# Mutations in a minibinder against an Acidobacteriota CULT domain-containing protein

A loop phenylalanine was the most distinctive residue of the site on the target, a CULT domain-containing protein from an Acidobacteriota bacterium. The second and third helices of a 64-residue minibinder lay against it. All structures and binding outcomes described here were computed rather than measured.

Target sequence: MIVDQTGGFNVFLLMKGNRKSEKDELSVSNQDCEIEKNERRLYCSSCRFPITFMEARSEINGKSSYTFFNPHGLVFDIQCFATADGCSVRGRPVDEFSWFPGYRWQVCICGRCHKHLGWFFSGLSTGFFGLIMRELSR

Starting binder and initial lead: MSLDEELRELLREFGVPEENIPKVVKLYREFDDFEVFEVLLFFIIGLPKEQRERVKEIFEKKFQ

A model of the two together, with the target as the first chain:
């Protein structure tokens, strides 16, 4: 029986295998490269506090990435994450100006240095973090 | 003039759309930390630095 995975799960596994061409450098070293790939952490760009992982990325409305701009002319890219344990969420949830209809937002800061990293969105379903990509680094 | 009215007039001066002004004033009342409120002013409303400093002056009067 082809459950939910007929395209998604199997395609995901094939894509990861195909994307990992460097794993063929050495047979033993390839296993180490696979372990290294699993530690794709994202750090606060200002203080290097661990914030989240690339694998914690999630999709909201079919997309995991969103580009926003403001009237000040700043363009910034947000990625959605299911978890971000290095973040501290500040303030009460706010309805006004939410970029994601049905969600309320709270400011999200680095748990160590308090630099603004993005927002936590909650409301209709399980909450998610919208983190500013330029404020994170590998 | 009340601090709320000072803020409304300042936001009008800065060209903030009228439909957004009541929302900004509501949030101004609800936030206790200007650094958190400034996130709204910068990323969502799009006020440049000098305009945010003028809002900061009003915000700080809340606690005097």
């Amino acid at each position: 029986m082809i459950v939910d995975q007929t395209g998604g799960f199997n395609v995901f596994l094939l894509m990861k295998g195909n994307r990992k061409s460097e794993k063929d450098e050495l047979s033993v070293s390839n296993q180490d490269c696979e372990i290294e790939k699993n530690e794709r952490r994202l750090y606060c760009s200002s203080c290097r506090f661990p914030i989240t992982f690339m694998e914690a990325r999630s999709e909201i409305n079919g997309k995991s990435s969103y580009t926003f701009f403001n009237p000040h002319g700043l363009v910034f890219d947000i990625q959605c994450f299911a978890t971000a344990d290095g973040c501290s969420v500040r303030g009460r949830p706010v309805d006004e100006f939410s970029w994601f209809p049905g969600y309320r937002w709270q400011v999200c800061i680095c748990g160590r240095c308090h630099k603004h990293l993005g927002w936590f969105f909650s409301g209709l379903s399980t909450g998610f973090f919208g983190l500013i990509m330029r404020e994170l680094s590998r | 003039m009340s601090l709320d009215e000072e803020l409304r007039e300042l936001l009008r001066e800065f060209g903030v759309p009228e439909e957004n002004i009541p929302k900004v004033v509501k949030l101004y009342r609800e936030f206790d930390d200007f650094e958190v409120f400034e996130v709204l002013l910068f990323f969502i409303i799009g006020l440049p630095k000098e305009q945010r400093e003028r809002v900061k002056e009003i915000f700080e009067k809340k606690f005097q």

That phenylalanine was Phe97. Below, residues numbered 70 or higher belong to the target, and all others to the binder.

## Val24 to Ile

Val24, in helix 2, rested against target Phe97. Mutation to Ile left predicted affinity about as it was and was not retained. Ile24 met the same ring, its extra methyl group finding no new partner.

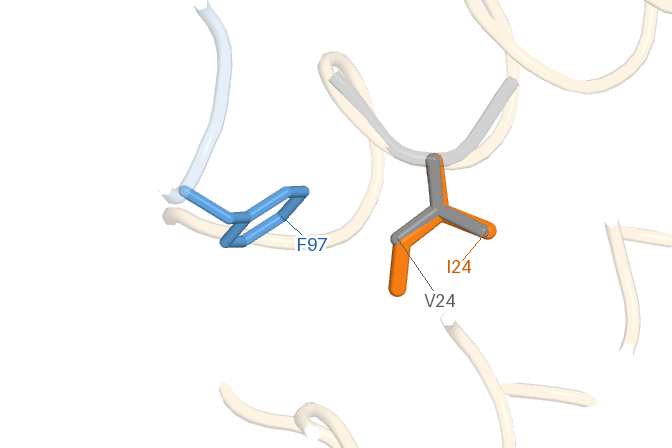
Val24 to Ile beside target Phe97, with the old side chain gray, the new one orange and target residues blue. Dashes in these pictures mark polar contacts in a single prediction; the discussion ignores those that don't recur across predictions.

## Phe43 to Val

Phe43, in helix 3, sat among target Leu74, Phe76, His116, Trp119 and Ile132. The prediction for Val was a loss of binding. Val43 gained Trp99 and a backbone hydrogen bond to Asn70 but lost Leu74, His116 and Ile132, and Val39 parted from Trp119. Valine was probably too small for this largely hydrophobic pocket.

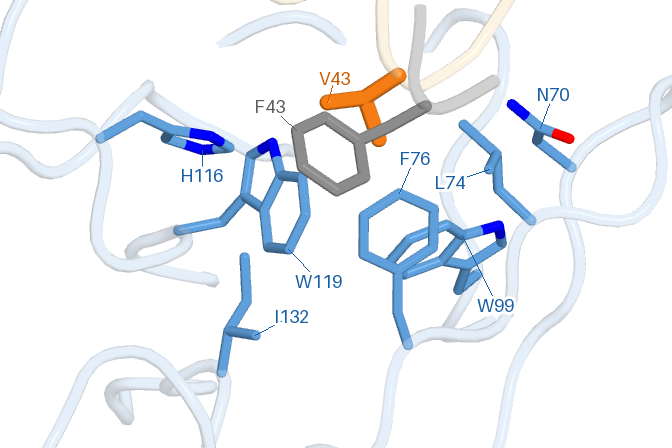
Phe43 to Val among target Asn70, Leu74, Phe76, Trp99, His116, Trp119 and Ile132.

## Leu40 to Ala

Leu40, in helix 3, contacted target Phe97. The computed effect of Ala was to weaken binding greatly. Ala40 had no stable target contact, suggesting a gap that a new contact between Phe31 and Gly91 could not offset.

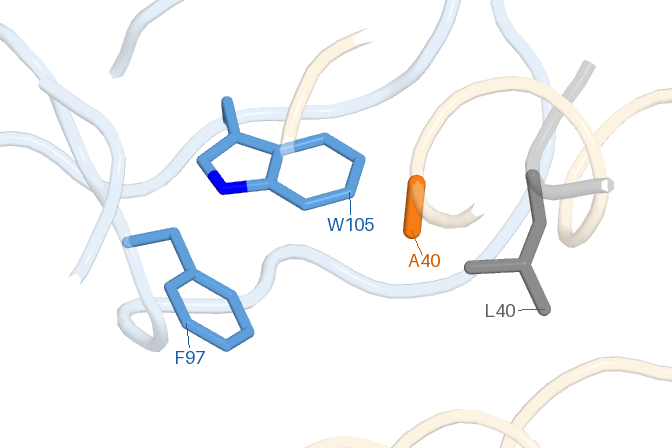
Leu40 to Ala near target Phe97 and Trp105.

## Leu27 to Arg

Leu27, in helix 2, lay against target Val94, Glu96 and Phe97. Mutation to Arg sharply weakened predicted affinity. No reliable bound arrangement emerged, so the cause was uncertain; a long, charged side chain may have fitted this snug position poorly.

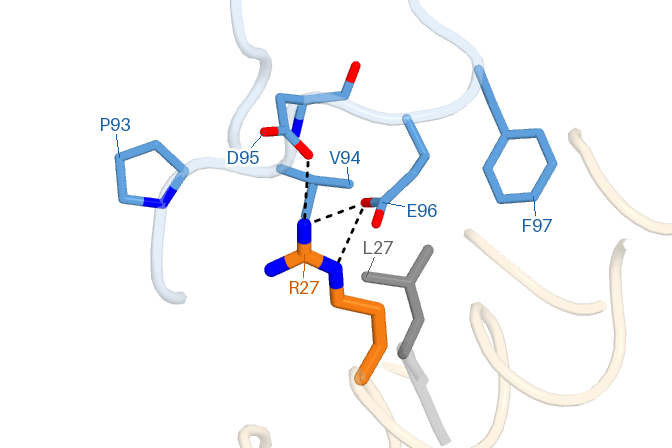
Leu27 to Arg along target Pro93 through Phe97.

## Phe31 to Val

Phe31, in the loop after helix 2, touched target Trp105. The prediction for Val was a large loss. Val31 made no lasting target contact, although Glu30 now met Arg92. The aromatic ring had probably supplied reach that valine lacked.

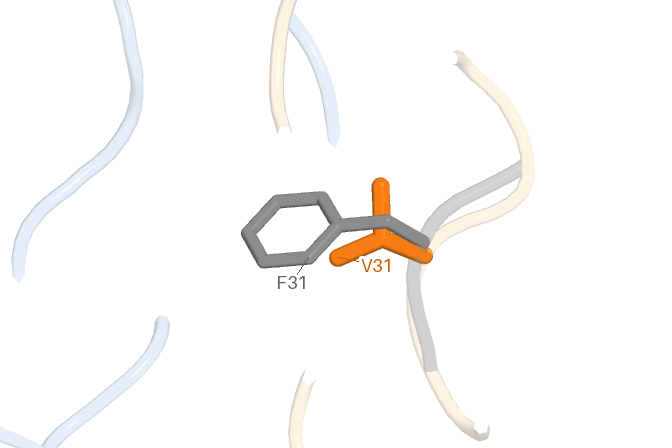
Phe31 to Val, with the old binder superimposed on the new pose.

## Phe43 to Met and Ile44 to Val

In helix 3, Phe43 occupied the pocket around target Phe76, and Ile44 touched Phe97 and Trp99. Together, Met43 and Val44 were computed to weaken binding greatly. Met43 gained a backbone hydrogen bond to Asn70 but lost Leu74 and Ile132; Val44 lost Trp99, and Val39 lost Trp119. Thinner packing was a likely cause, though neither mutation was isolated.

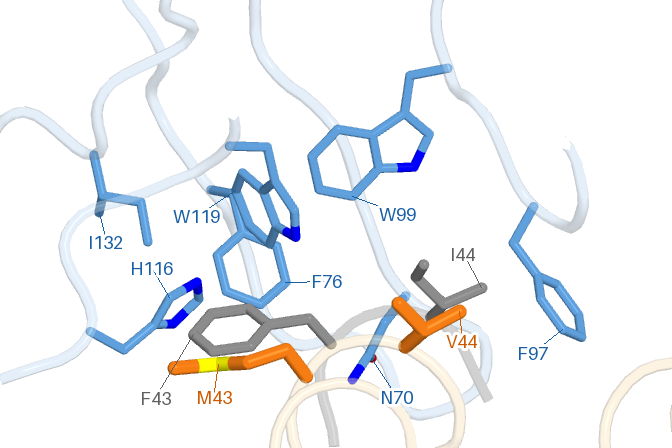
Phe43 to Met and Ile44 to Val near target Phe76, Phe97, Trp99 and Trp119.

## Asn20 to Asp and Glu35 to Leu

Asn20, in helix 2, touched target Phe97, whereas Glu35, in helix 3, had no regular partner. The pair Asp20 and Leu35 improved predicted affinity, and this design became the current lead. Asp20 kept Phe97, and Leu35 grazed Val107, Ile109 and His114. Removing a charge beside nonpolar strand residues may have helped, but the two contributions could not be separated.

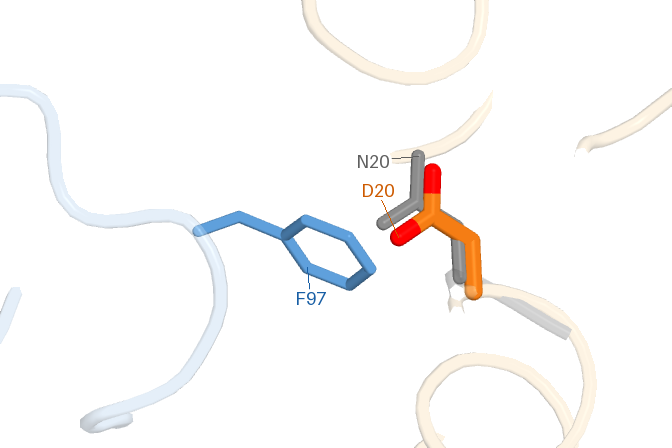
Asn20 to Asp beside target Phe97.

## Ile44 to Gln

In the current lead, Ile44 contacted only target Phe97. The prediction for Gln was a gain, and the mutation was carried forward. Gln44 reached both Phe97 and Trp99, while Phe43 picked up Leu74 and Trp99. The longer, more flexible side chain probably settled better among these rings.

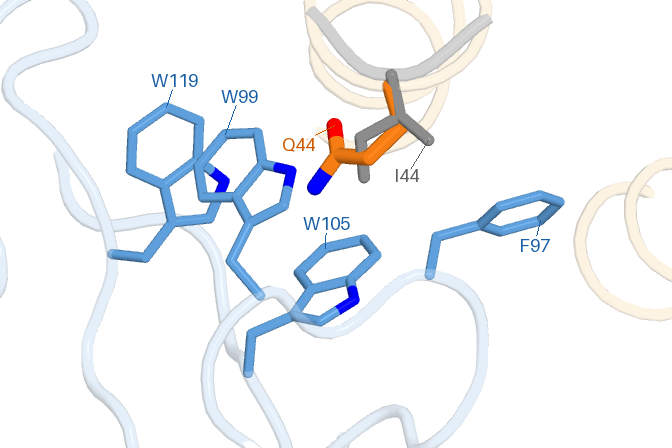
Ile44 to Gln among target Phe97, Trp99, Trp105 and Trp119.

## Val24 to Ile in the Gln44 background

Val24 still rested on target Phe97. The computed effect of Ile was again to leave binding essentially unchanged. The contact persisted, suggesting that either branched side chain sufficed, and Val24 stayed.

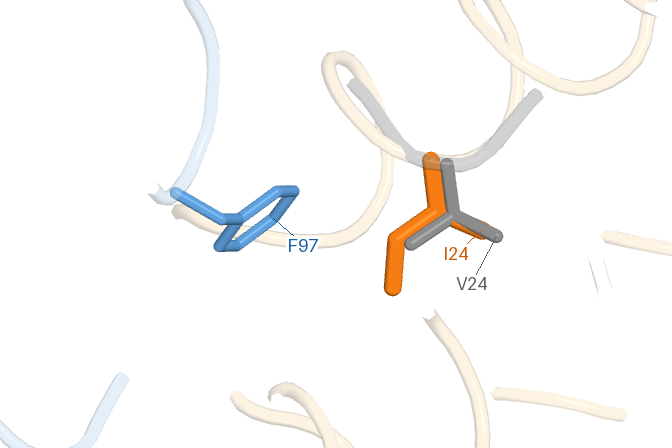
Val24 to Ile beside target Phe97.

## Leu27 to Trp

Leu27 still met target Val94, Glu96 and Phe97. Mutation to Trp markedly weakened predicted affinity. Trp27 hydrogen-bonded to Glu96 but lost Phe97, as did Val24. Phe43 also lost Leu74 and Gln44 lost Trp99, although Phe42 gained Phe76. The bulky indole probably displaced its neighbours, consistent with a space too tight for either Trp or Arg.

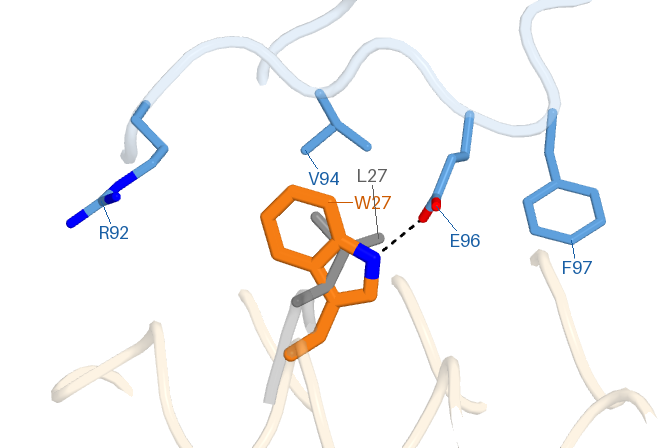
Leu27 to Trp near target Arg92, Val94, Glu96 and Phe97.

## Tyr28 to Phe

Tyr28, in helix 2, made no sustained target contact. The prediction for Phe was a gain, and this design became the current lead. Phe28 also stayed clear of the target. Elsewhere, Phe14 gained His72, Leu35 gained Val107 and Val36 gained Trp105, while Lys23 lost Glu96, Phe42 lost Leu74 and Phe43 lost Trp99. No direct contact explained the result; removing the hydroxyl may have adjusted packing within the binder.

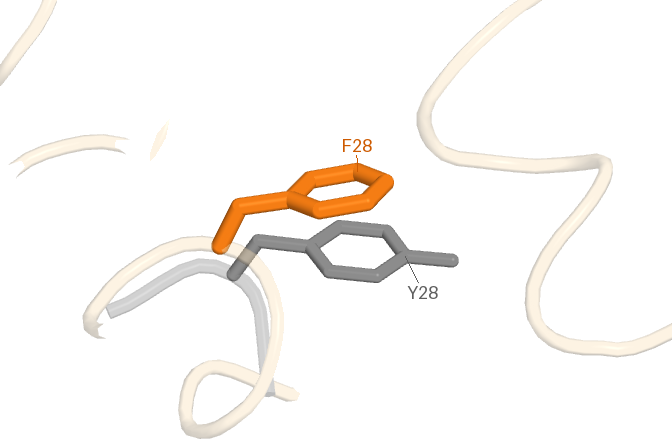
Tyr28 to Phe, with no target residue near enough to draw.

## Leu47 to Arg and Pro48 to Leu

In the loop after helix 3, Leu47 brushed target His72 and Pro48 lay against it. Together, Arg47 and Leu48 were computed to weaken binding greatly. Arg47 met His72 and hydrogen-bonded to it, but Leu48 and Phe14 no longer held that residue. Losing proline's rigidity or the nonpolar side chain at 47 may have unsettled the loop; neither change was examined alone.

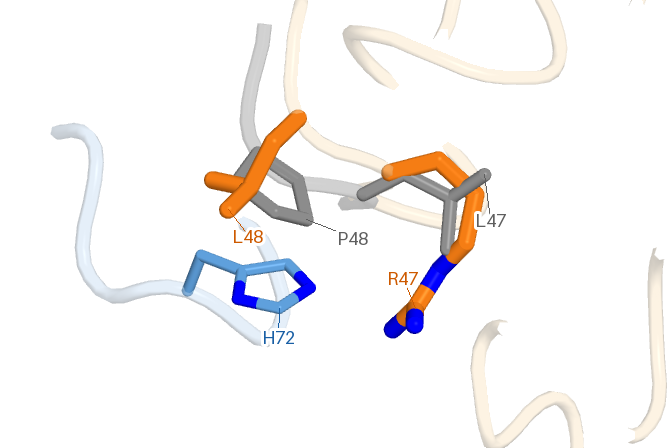
Leu47 to Arg and Pro48 to Leu beside target His72.

## Ile45 to Thr

Ile45, at the end of helix 3, contacted target Phe97. Mutation to Thr weakened predicted affinity. Thr45 still touched Phe97, while Gln44 exchanged its packing there for a hydrogen bond to that residue's backbone. A smaller, more polar side chain probably covered the ring less well.

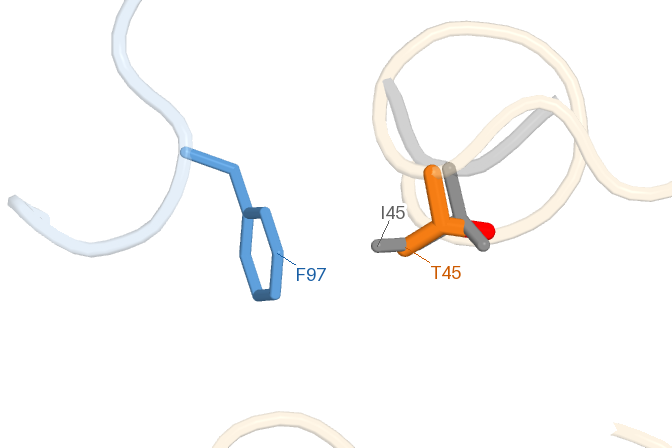
Ile45 to Thr beside target Phe97.

## Phe43 to Ile

Phe43 now contacted target Phe76, His116, Trp119 and Ile132. The prediction for Ile was no appreciable change, and Phe43 stayed. Ile43 traded His116 and Ile132 for Trp99 and a backbone hydrogen bond to Asn70. Among other shifts, Gln44 stopped packing against Phe97 and hydrogen-bonded to its backbone and to Trp119. These bonds, unavailable when Val43 was tried, and isoleucine's greater bulk than valine may have compensated for the missing ring.

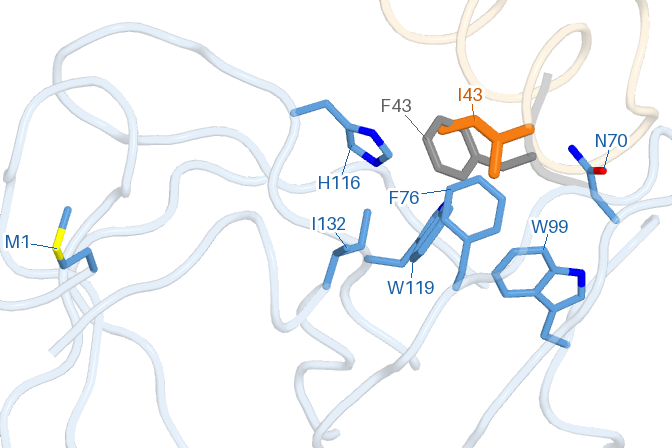
Phe43 to Ile among target Asn70, Phe76, Trp99, His116, Trp119 and Ile132.

## Leu40 to Met

Leu40 now bridged target Phe97 and Trp105. The computed effect of Met was to leave binding much as it was, and Leu40 stayed. Met40 preserved both contacts, apparently supplying the nonpolar reach that alanine had lacked.

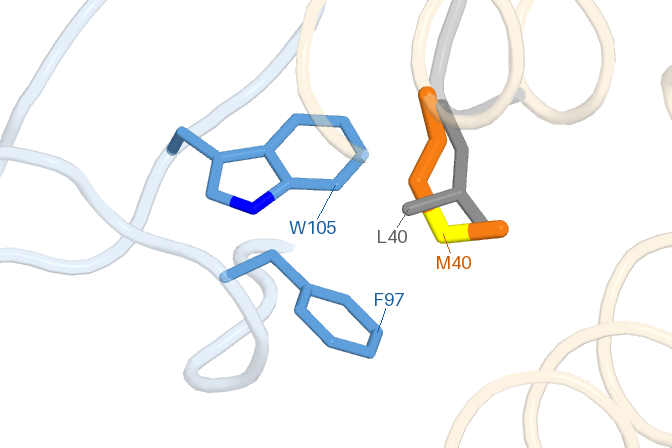
Leu40 to Met near target Phe97 and Trp105.

## Phe43 to Leu and Ile45 to Ser

Phe43 filled the pocket around target Phe76, and Ile45 bordered Phe97. The pair Leu43 and Ser45 severely weakened predicted affinity. Leu43 kept only Phe76, Ser45 merely skimmed Pro71 and Phe97, and Val24 and Leu27 both lost Phe97. Both hydrophobic patches seemed to loosen, but the loss could not be assigned to either mutation.

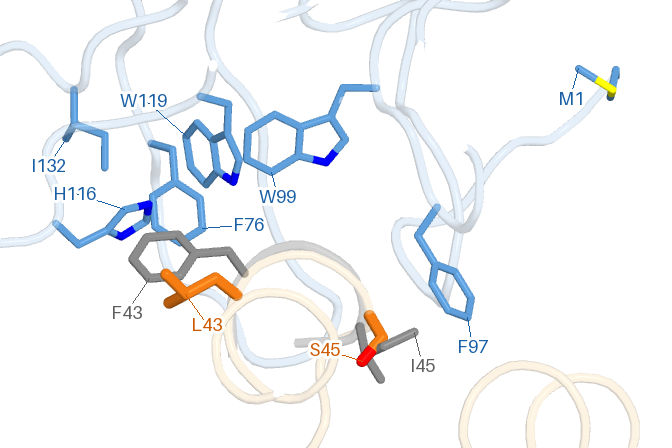
Phe43 to Leu and Ile45 to Ser near target Phe76, Phe97, His116 and Trp119.

## Lys26 to Thr

Lys26, in helix 2, formed a salt bridge with target Glu96. The prediction for Thr was essentially no change, and Lys26 stayed. Thr26 had no stable target partner, and Phe14 and Gly46 lost their contacts with His72. The salt bridge probably contributed little, as is common where water competes for the charges.

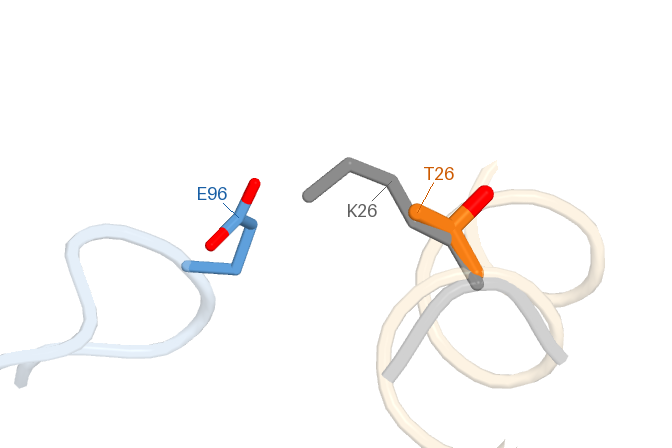
Lys26 to Thr near target Glu96.

## Asn20 to Asp, Tyr28 to Phe, Glu35 to Leu and Ile44 to Gln combined

The best design carried these four mutations. It was predicted to bind far better than the starting binder, with a confidently modelled interface.

Final sequence: MSLDEELRELLREFGVPEEDIPKVVKLFREFDDFLVFEVLLFFQIGLPKEQRERVKEIFEKKFQ

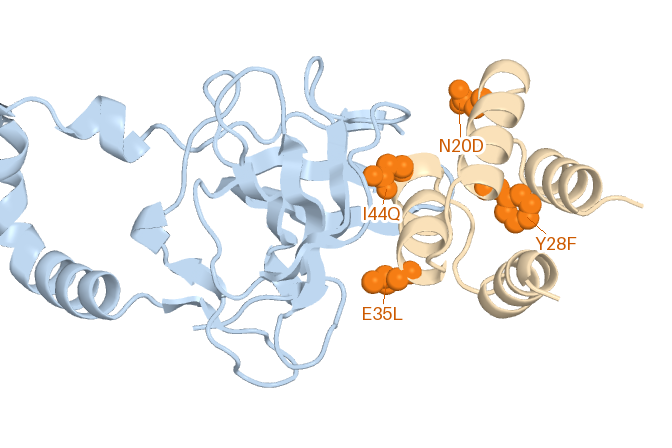
The final complex, with the target pale blue, the binder pale orange and the mutated side chains as orange spheres.

The predictions favored aliphatic side chains around target Phe97: Val or Ile at binder position 24, Leu at 27, Leu or Met at 40, and Ile at 45. They also favored Phe at 31, Gln at 44 among the target's aromatic rings, and a sizeable hydrophobic residue at 43, where Ile matched Phe in a design containing Gln44. Phe28 appeared to help indirectly, Asp20 and Leu35 were supported only as a pair, and the Lys26 salt bridge was dispensable.

The predictions disfavored small side chains at 31, 40 and 43, Arg or Trp at 27, a small polar residue at 45, and the combination of Arg47 with Leu48. New hydrogen bonds seldom made up for lost hydrophobic packing.